Side-chain swaps in a minibinder against a DUF3261 domain-containing protein

The target is a DUF3261 domain-containing protein from Xanthomonadaceae.

Target sequence: MIALAAAALLAACSTQPPRAVARGMPSLQLAPSSLGGTLALQQRLVFTHGQRSDTVDALLEADADSVRVVLHQHGQVMLRLVWDGESLRQDRAAQLPEALSAQRVLDDLQLVHWPAPAIRAALPPGWQLLEAPGARHLLNHGETVASVSWPDEHAARLDNHREGYRLDIRSAAAQP

Starting binder: NKKRKRDREFLEFFIKILKKFGALLAQSGDGNFLDSPEGWEEYRKDLRKAIKSTEKELKKWRKE

The two are predicted to dock like this:
């Protein structure tokens, strides 16, 4: 009788965080046209991971045809990327941390800047985008994976809970 | 070499983007997004350096 309790313990172990809670994020790679307008932003990005913090400056330009990003730091270009809705072309400096892939940069900027309906339309099964006052939350099977908030009109904060980093963004429109 | 040609064309594409933003910064009076005049000036200086660095890189491709 007590020996059958081992099967219950195995079931209890299967209720621990599932292996399917992935190490990465889903690929958003939203169609450029799903922005529903244009962006031309000068940005300062502060990435915080554990006790480390790295500042990199960005130029973000987007329209219906493509998303174009340049990351630069201390006068050096760290990353150039173009996403045209079909392919992601990139050129990255060797000193850029591997965690700051072109794919990650694109997906994070789209999560912050794209309309919620466009993001929802691209999410794979098991993923949801939940909006709240001044925030949006990306969920996987009910677990919050990432959150975005807007402290003021020039600032955004993305917290990636799954990978344990924060991205603070300050932006200015590049207008004449 | 195919890789060399693609890298040059990509670099030429991005130098135009960098110069566009450089020109817009020269016209813009909005220095507040970085929370300080010093941060804003640092941003401008670093962008000018990134343009110069990209031009130097493109010059190396032309020699080859």
């Amino acid at each position: 009788m007590i020996a059958l309790a081992a099967a219950a313990l195995l079931a209890a172990c299967s209720t621990q965080p599932p292996r399917a809670v992935a190490r990465g994020m889903p690929s958003l790679q939203l169609a450029p046209s799903s922005l529903g307008g244009t962006l031309a932003l000068q940005q300062r990005l502060v990435f915080t991971h554990g006790q480390r913090s790295d500042t990199v400056d960005a130029l973000l330009e987007a329209d219906a045809d493509s998303v174009r990003v340049v990351l630069h730091q201390h006068g050096q270009v760290m990353l150039r990327l173009v996403w045209d809705g079909e392919s992601l072309r990139q050129d990255r400096a060797a000193q850029l941390p591997e965690a700051l892939s072109a794919q990650r940069v694109l997906d994070d900027l789209q999560l912050v800047h794209w309309p919620a309906p466009a993001i929802r339309a691209a999410l794979p099964p098991g993923w949801q985008l939940l909006e709240a006052p001044g925030a949006r939350h990306l969920l996987n099977h009910g677990e919050t994976v990432a959150s975005v908030s807007w402290p003021d009109e020039h600032a955004a904060r993305l917290d990636n809970h799954r990978e344990g980093y924060r991205l603070d963004i300050r932006s200015a429109a590049a207008q004449p | 070499n195919k890789k060399r040609k693609r890298d040059r064309e990509f670099l030429e594409f991005f130098i135009k983007i960098l110069k566009k933003f450089g020109a817009l910064l020269a016209q813009s009076g909005d220095g507040n997004f970085l929370d300080s005049p010093e941060g804003w000036e640092e941003y401008r200086k670093d962008l000018r350096k990134a343009i110069k660095s990209t031009e130097k890189e493109l010059k190396k491709w032309r020699k080859e």

All structures and outcomes here are computed predictions about the interface, not measurements.

Trial 1. The swap is F33H, in the binder's loop, where F33 lies against target Q42, Q43, R170, S171 and A172 and makes a backbone hydrogen bond to R170. Against the parent sequence, the best design so far, predicted binding is equivalent, so the parent stays. H33 touches only A172, and binder L34 leaves target R44. These loop contacts seem to be dispensable.

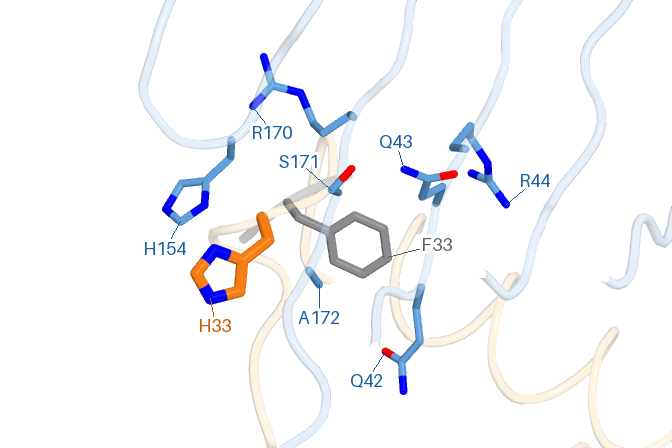
F33H near target Q42, R170 and A172, with the old side chain gray, the new one orange and target residues blue. Throughout, dashed lines are the polar contacts of just the one model drawn; the text counts only contacts that most of the models share.

Trial 2. T54F replaces a threonine in the binder's second helix that hydrogen-bonds to target R80. The swap appears detrimental to predicted binding and is dropped. No reliable bound arrangement emerges. Phenylalanine cannot make that hydrogen bond, and its ring may be too bulky here.

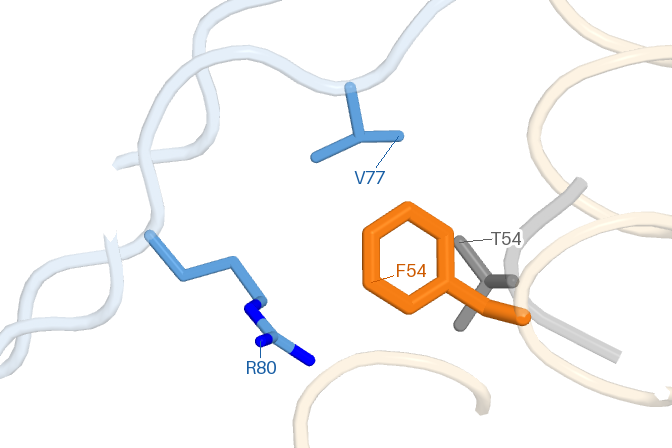
T54F beside target V77 and R80.

Trial 3. F14V/A50L changes both helices. Binder F14 rests on target V70, R80, L81 and V82, while A50 makes a backbone hydrogen bond with target G75. For this binder, the pair is predicted to be neutral, and it is not kept. V14 retains only V70 and R80, whereas L50 reaches target H72, G75, Q76 and V77. A loss at one site could be offsetting a gain at the other, or neither may matter much.

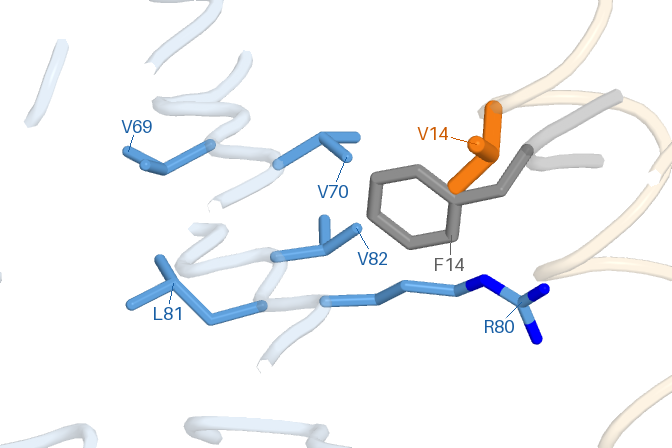
F14V with target V70, R80, L81 and V82.

Trial 4. R6A/L18A shortens two side chains in the first helix: R6, which grazes target R89, and L18, which contacts target V70. Computed binding comes out level with the parent sequence, which stays. A6 has no lasting contact and A18 just brushes target L59, while binder D46 gains hydrogen bonds to target H72 and the Q73 backbone. Neither original side chain looks essential.

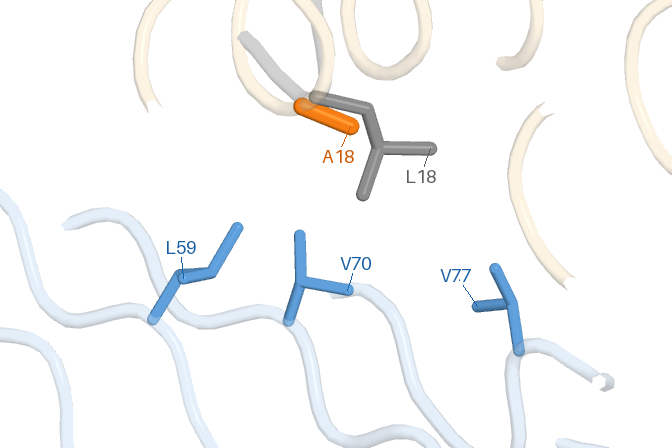
L18A near target L59, V70 and V77.

Trial 5. F14T puts a small polar residue in place of the binder ring lying on target V70, R80, L81 and V82. It appears inconsequential for predicted binding and is set aside. T14 touches target V77 and R80 and hydrogen-bonds to the latter, which may compensate for the lost packing. Position 14 apparently can do without an aromatic ring.

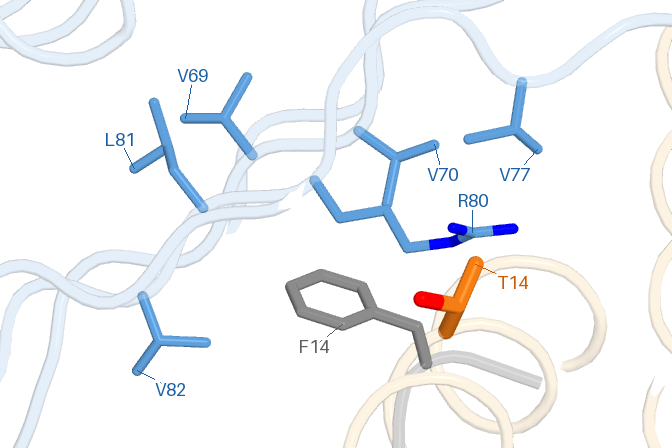
F14T among target V70, V77, R80 and V82.

Trial 6. F33I/L34F alters the binder's loop, where F33 spans target Q42, Q43 and R170 to A172, and L34 meets target R44. The model treats the pair as binding-neutral, so the parent is unchanged. I33 keeps R170 to A172 and the backbone hydrogen bond, trading the glutamines for target H154, and F34 still meets R44. The loop seems to accept various hydrophobic shapes.

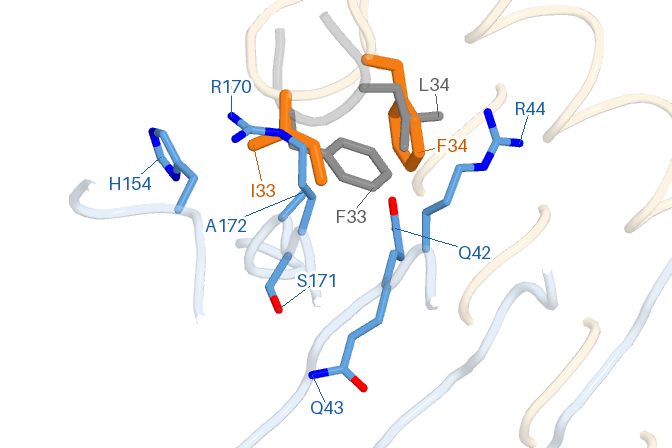
F33I/L34F with target R44, H154, R170 and A172.

Trial 7. L11N/F14W replaces two first-helix residues that both contact target R80, with F14 also covering V70, L81 and V82. Predicted binding is judged worse than the parent's, and both swaps are discarded. The complex cannot be modelled with confidence. Tryptophan may crowd a site that accepts smaller residues, or asparagine may remove useful nonpolar contact.

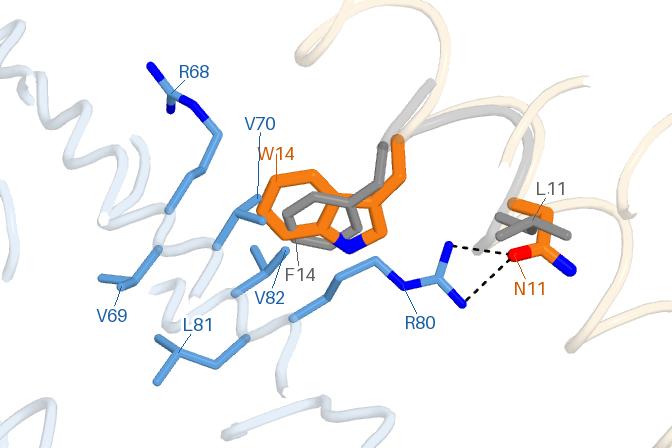
L11N/F14W near target R68, V70, R80 and V82.

Trial 8. L24A/L47D removes two binder leucines: L24 touches target A174 and P176, and L47 touches target H72. The combination appears harmful to computed binding and is dropped. It yields no dependable pose. Burying a charge at 47 could be costly, though the trimming of L24 cannot be ruled out as the cause.

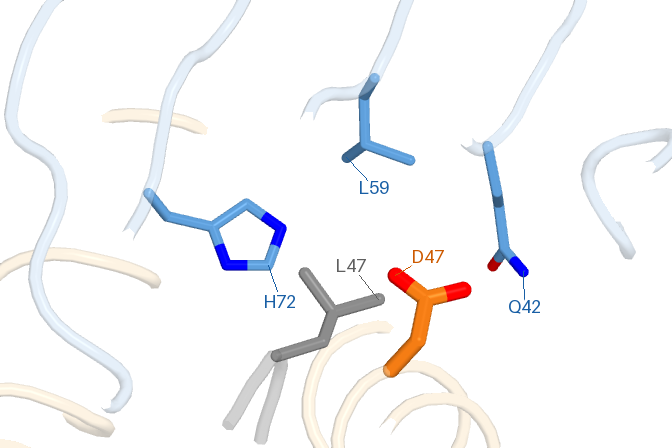
L47D facing target Q42, L59 and H72.

Trial 9. E42W/D46T replaces two acids in the binder's second helix. E42 skims target R44, and D46 lies against target H74 and G75, close to the like-charged target D57. The pair is predicted to hinder binding, so the parent stays. With no trustworthy placement for the variant, contacts offer no explanation, but any relief of repulsion from D57 is seemingly not enough.

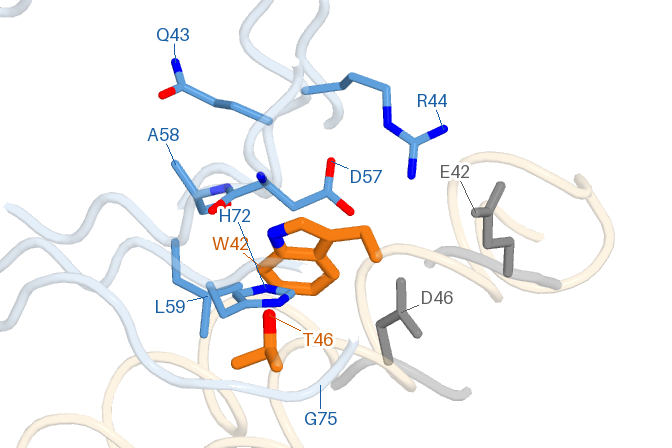
E42W/D46T laid onto the earlier design's pose, near target R44, D57, H72 and G75.

Trial 10. F14M/A50S changes the binder ring that covers target V70 and R80 to V82, along with the alanine whose backbone bonds to target G75. Modelled binding is worse than the parent's, and neither swap is kept. The binder's position becomes uncertain. Since valine and threonine are tolerated at 14, losing the ring is an unlikely explanation on its own. Methionine may fit poorly there, or serine may be too polar and too weak a helix former for 50.

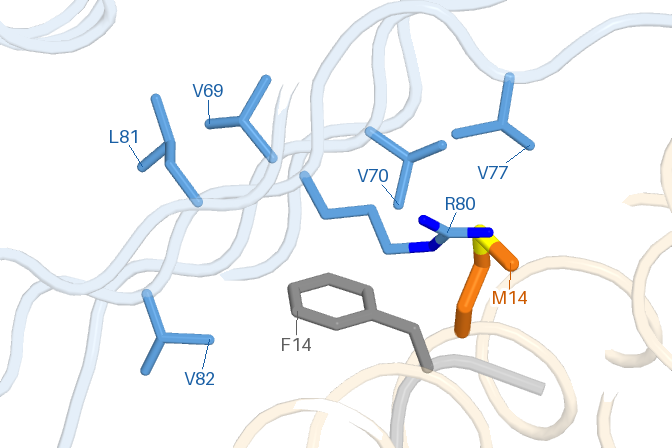
F14M with target V70, V77, R80 and V82.

Trial 11. In F10D/A50M, the outgoing binder residues are F10, which lies on target R80, V82, R89, Q90 and D91, and A50, with its backbone bond to target G75. The pair appears strongly beneficial to predicted binding and becomes the parent sequence. D10 forms salt bridges with target R68 and R89 while still touching V82. M50 packs against target H72, G75, Q76 and V77, and binder Y43 gains a hydrogen bond to H72.

An acid plausibly suits two arginines better than a ring does, and methionine covers surface that alanine cannot reach. Leucine at 50 reaches the same residues in trial 3 without a net gain, which hints at a role for D10, but neither swap is tested alone.

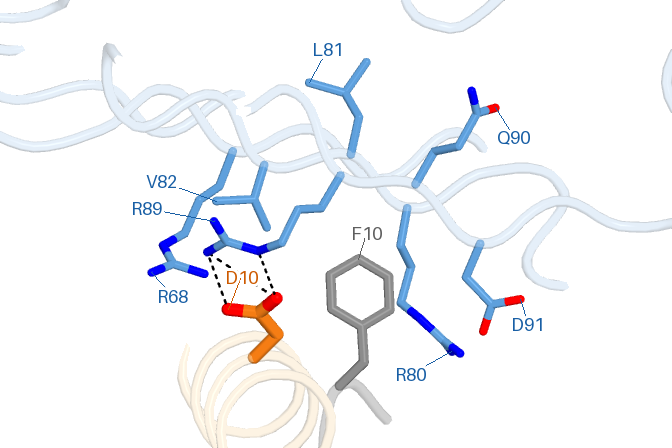
F10D among target R68, R80, V82 and R89.

Trial 12. W61L changes a residue near the end of the binder's second helix that has no consistent contact with the target. It is predicted to help binding and joins the parent sequence. L61 makes no lasting contact either, and binder F14 loses target L81, so the contacts do not explain the gain. An indirect effect on the helix is possible.

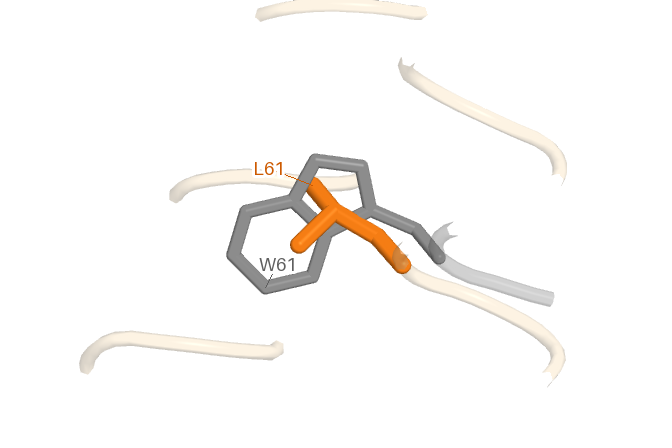
W61L, with no target residue close enough to be drawn.

Trial 13. D10N/L18P changes the binder aspartate that bridges target R68 and R89, and a leucine that now only brushes target L59. Predicted binding is far worse than the parent's, and the pair is dropped. N10 keeps just a hydrogen bond to R89, and P18 contacts L59. In the other helix, binder Y43 and D46 lose their hydrogen bonds to the target, and M50 loses target Q76. Both the missing charge and a proline distorting the first helix are plausible causes.

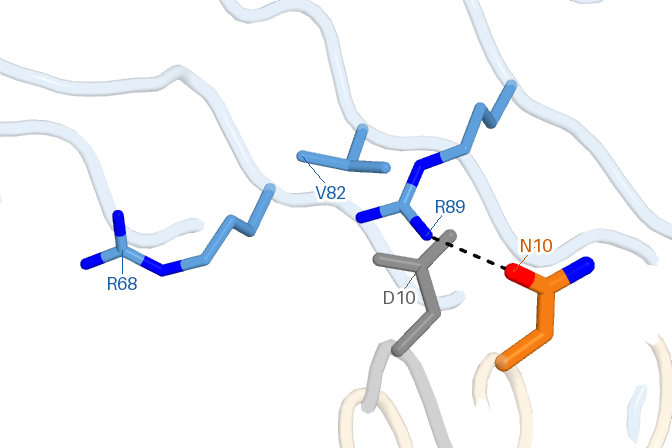
D10N with target R68, V82 and R89.

Trial 14. K20R/L24H acts late in the binder's first helix, where K20 forms a salt bridge with target E61 and L24 now only grazes target A174. The pair appears beneficial to computed binding, and both swaps enter the parent sequence. R20 preserves the salt bridge, H24 settles against A174, and binder F21 gains contact with E61. This end of the helix may sit more snugly, though the credit cannot be divided between the swaps.

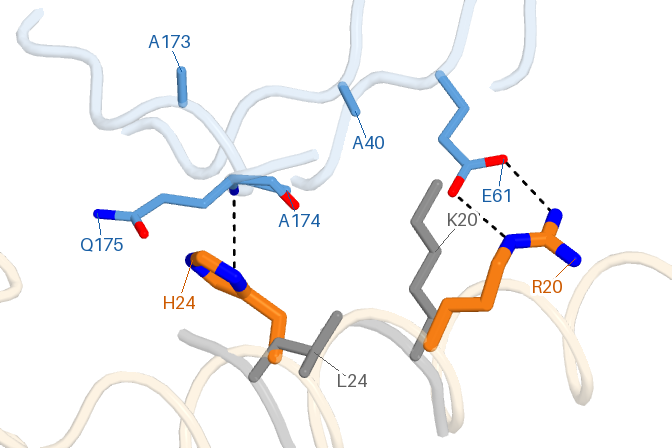
K20R/L24H beside target A40, E61 and A174.

Trial 15. D10N/E57Y replaces two binder acids: D10, paired with target R68 and R89, and E57, paired with target R80. The combination is predicted to hinder binding severely and is discarded. No credible pose is found. Neutral residues cannot make any of these three salt bridges, which probably matters. Both variants containing D10N fare far worse, although each carries a second swap.

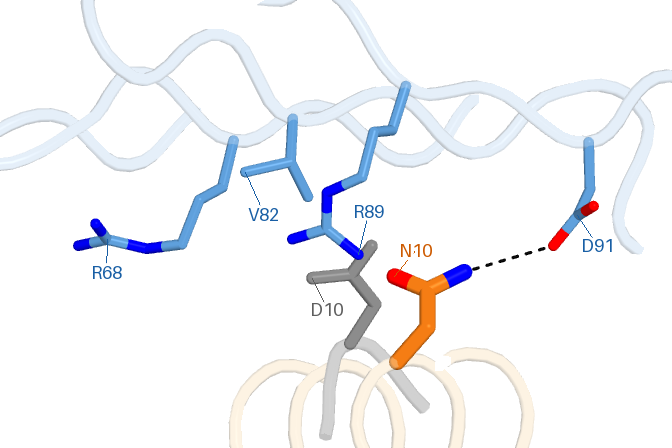
D10N near target R68, V82, R89 and D91.

Trial 16. I17V takes one carbon off a first-helix side chain that lies against target E61 and R68. Predicted binding is worse than the parent's, so isoleucine stays. V17 keeps E61 but loses R68, and binder F33 loses target R170. Isoleucine's extra reach probably helps by packing against the arginine that also pairs with binder D10.

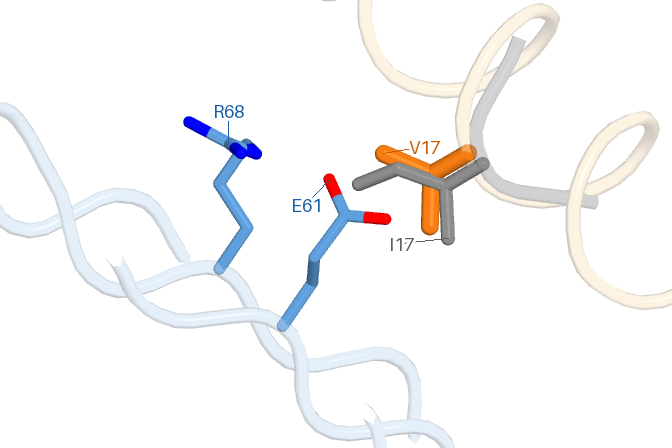
I17V between target E61 and R68.

The best design overall is the one from trial 14, carrying F10D/K20R/L24H/A50M/W61L. Its interface is modelled with confidence, and its predicted binding is far better than the starting binder's.

Final binder: NKKRKRDREDLEFFIKILKRFGAHLAQSGDGNFLDSPEGWEEYRKDLRKMIKSTEKELKKLRKE

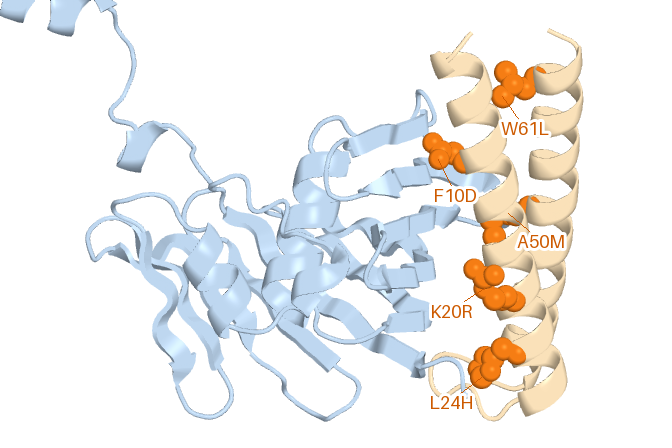
The final complex, with the target pale blue, the binder pale orange and side chains that differ from the start as orange spheres.

For this target, the predictions favor complementary charges alongside well-fitted packing. On the binder, that means an acid at 10 for target R68 and R89, an acid at 57 for target R80, and a basic residue at 20 for target E61. They favor isoleucine over valine at 17, and a long hydrophobic side chain such as methionine at 50 against target H72 and G75 to V77. H24 against target A174 and leucine at 61 also belong to the favored design. Binder F21, spanning target A40 to Q42 and L59, and Y43, hydrogen-bonded to target H72, make broad contacts but are never varied.

Binder position 14 accepts valine or threonine, and loop positions 33 and 34 look forgiving. The predictions argue against phenylalanine at 54 and valine at 17. On the weaker evidence of paired swaps, they also discourage neutralizing D10 or E57, proline at 18, aspartate at 47, and tryptophan or methionine at 14.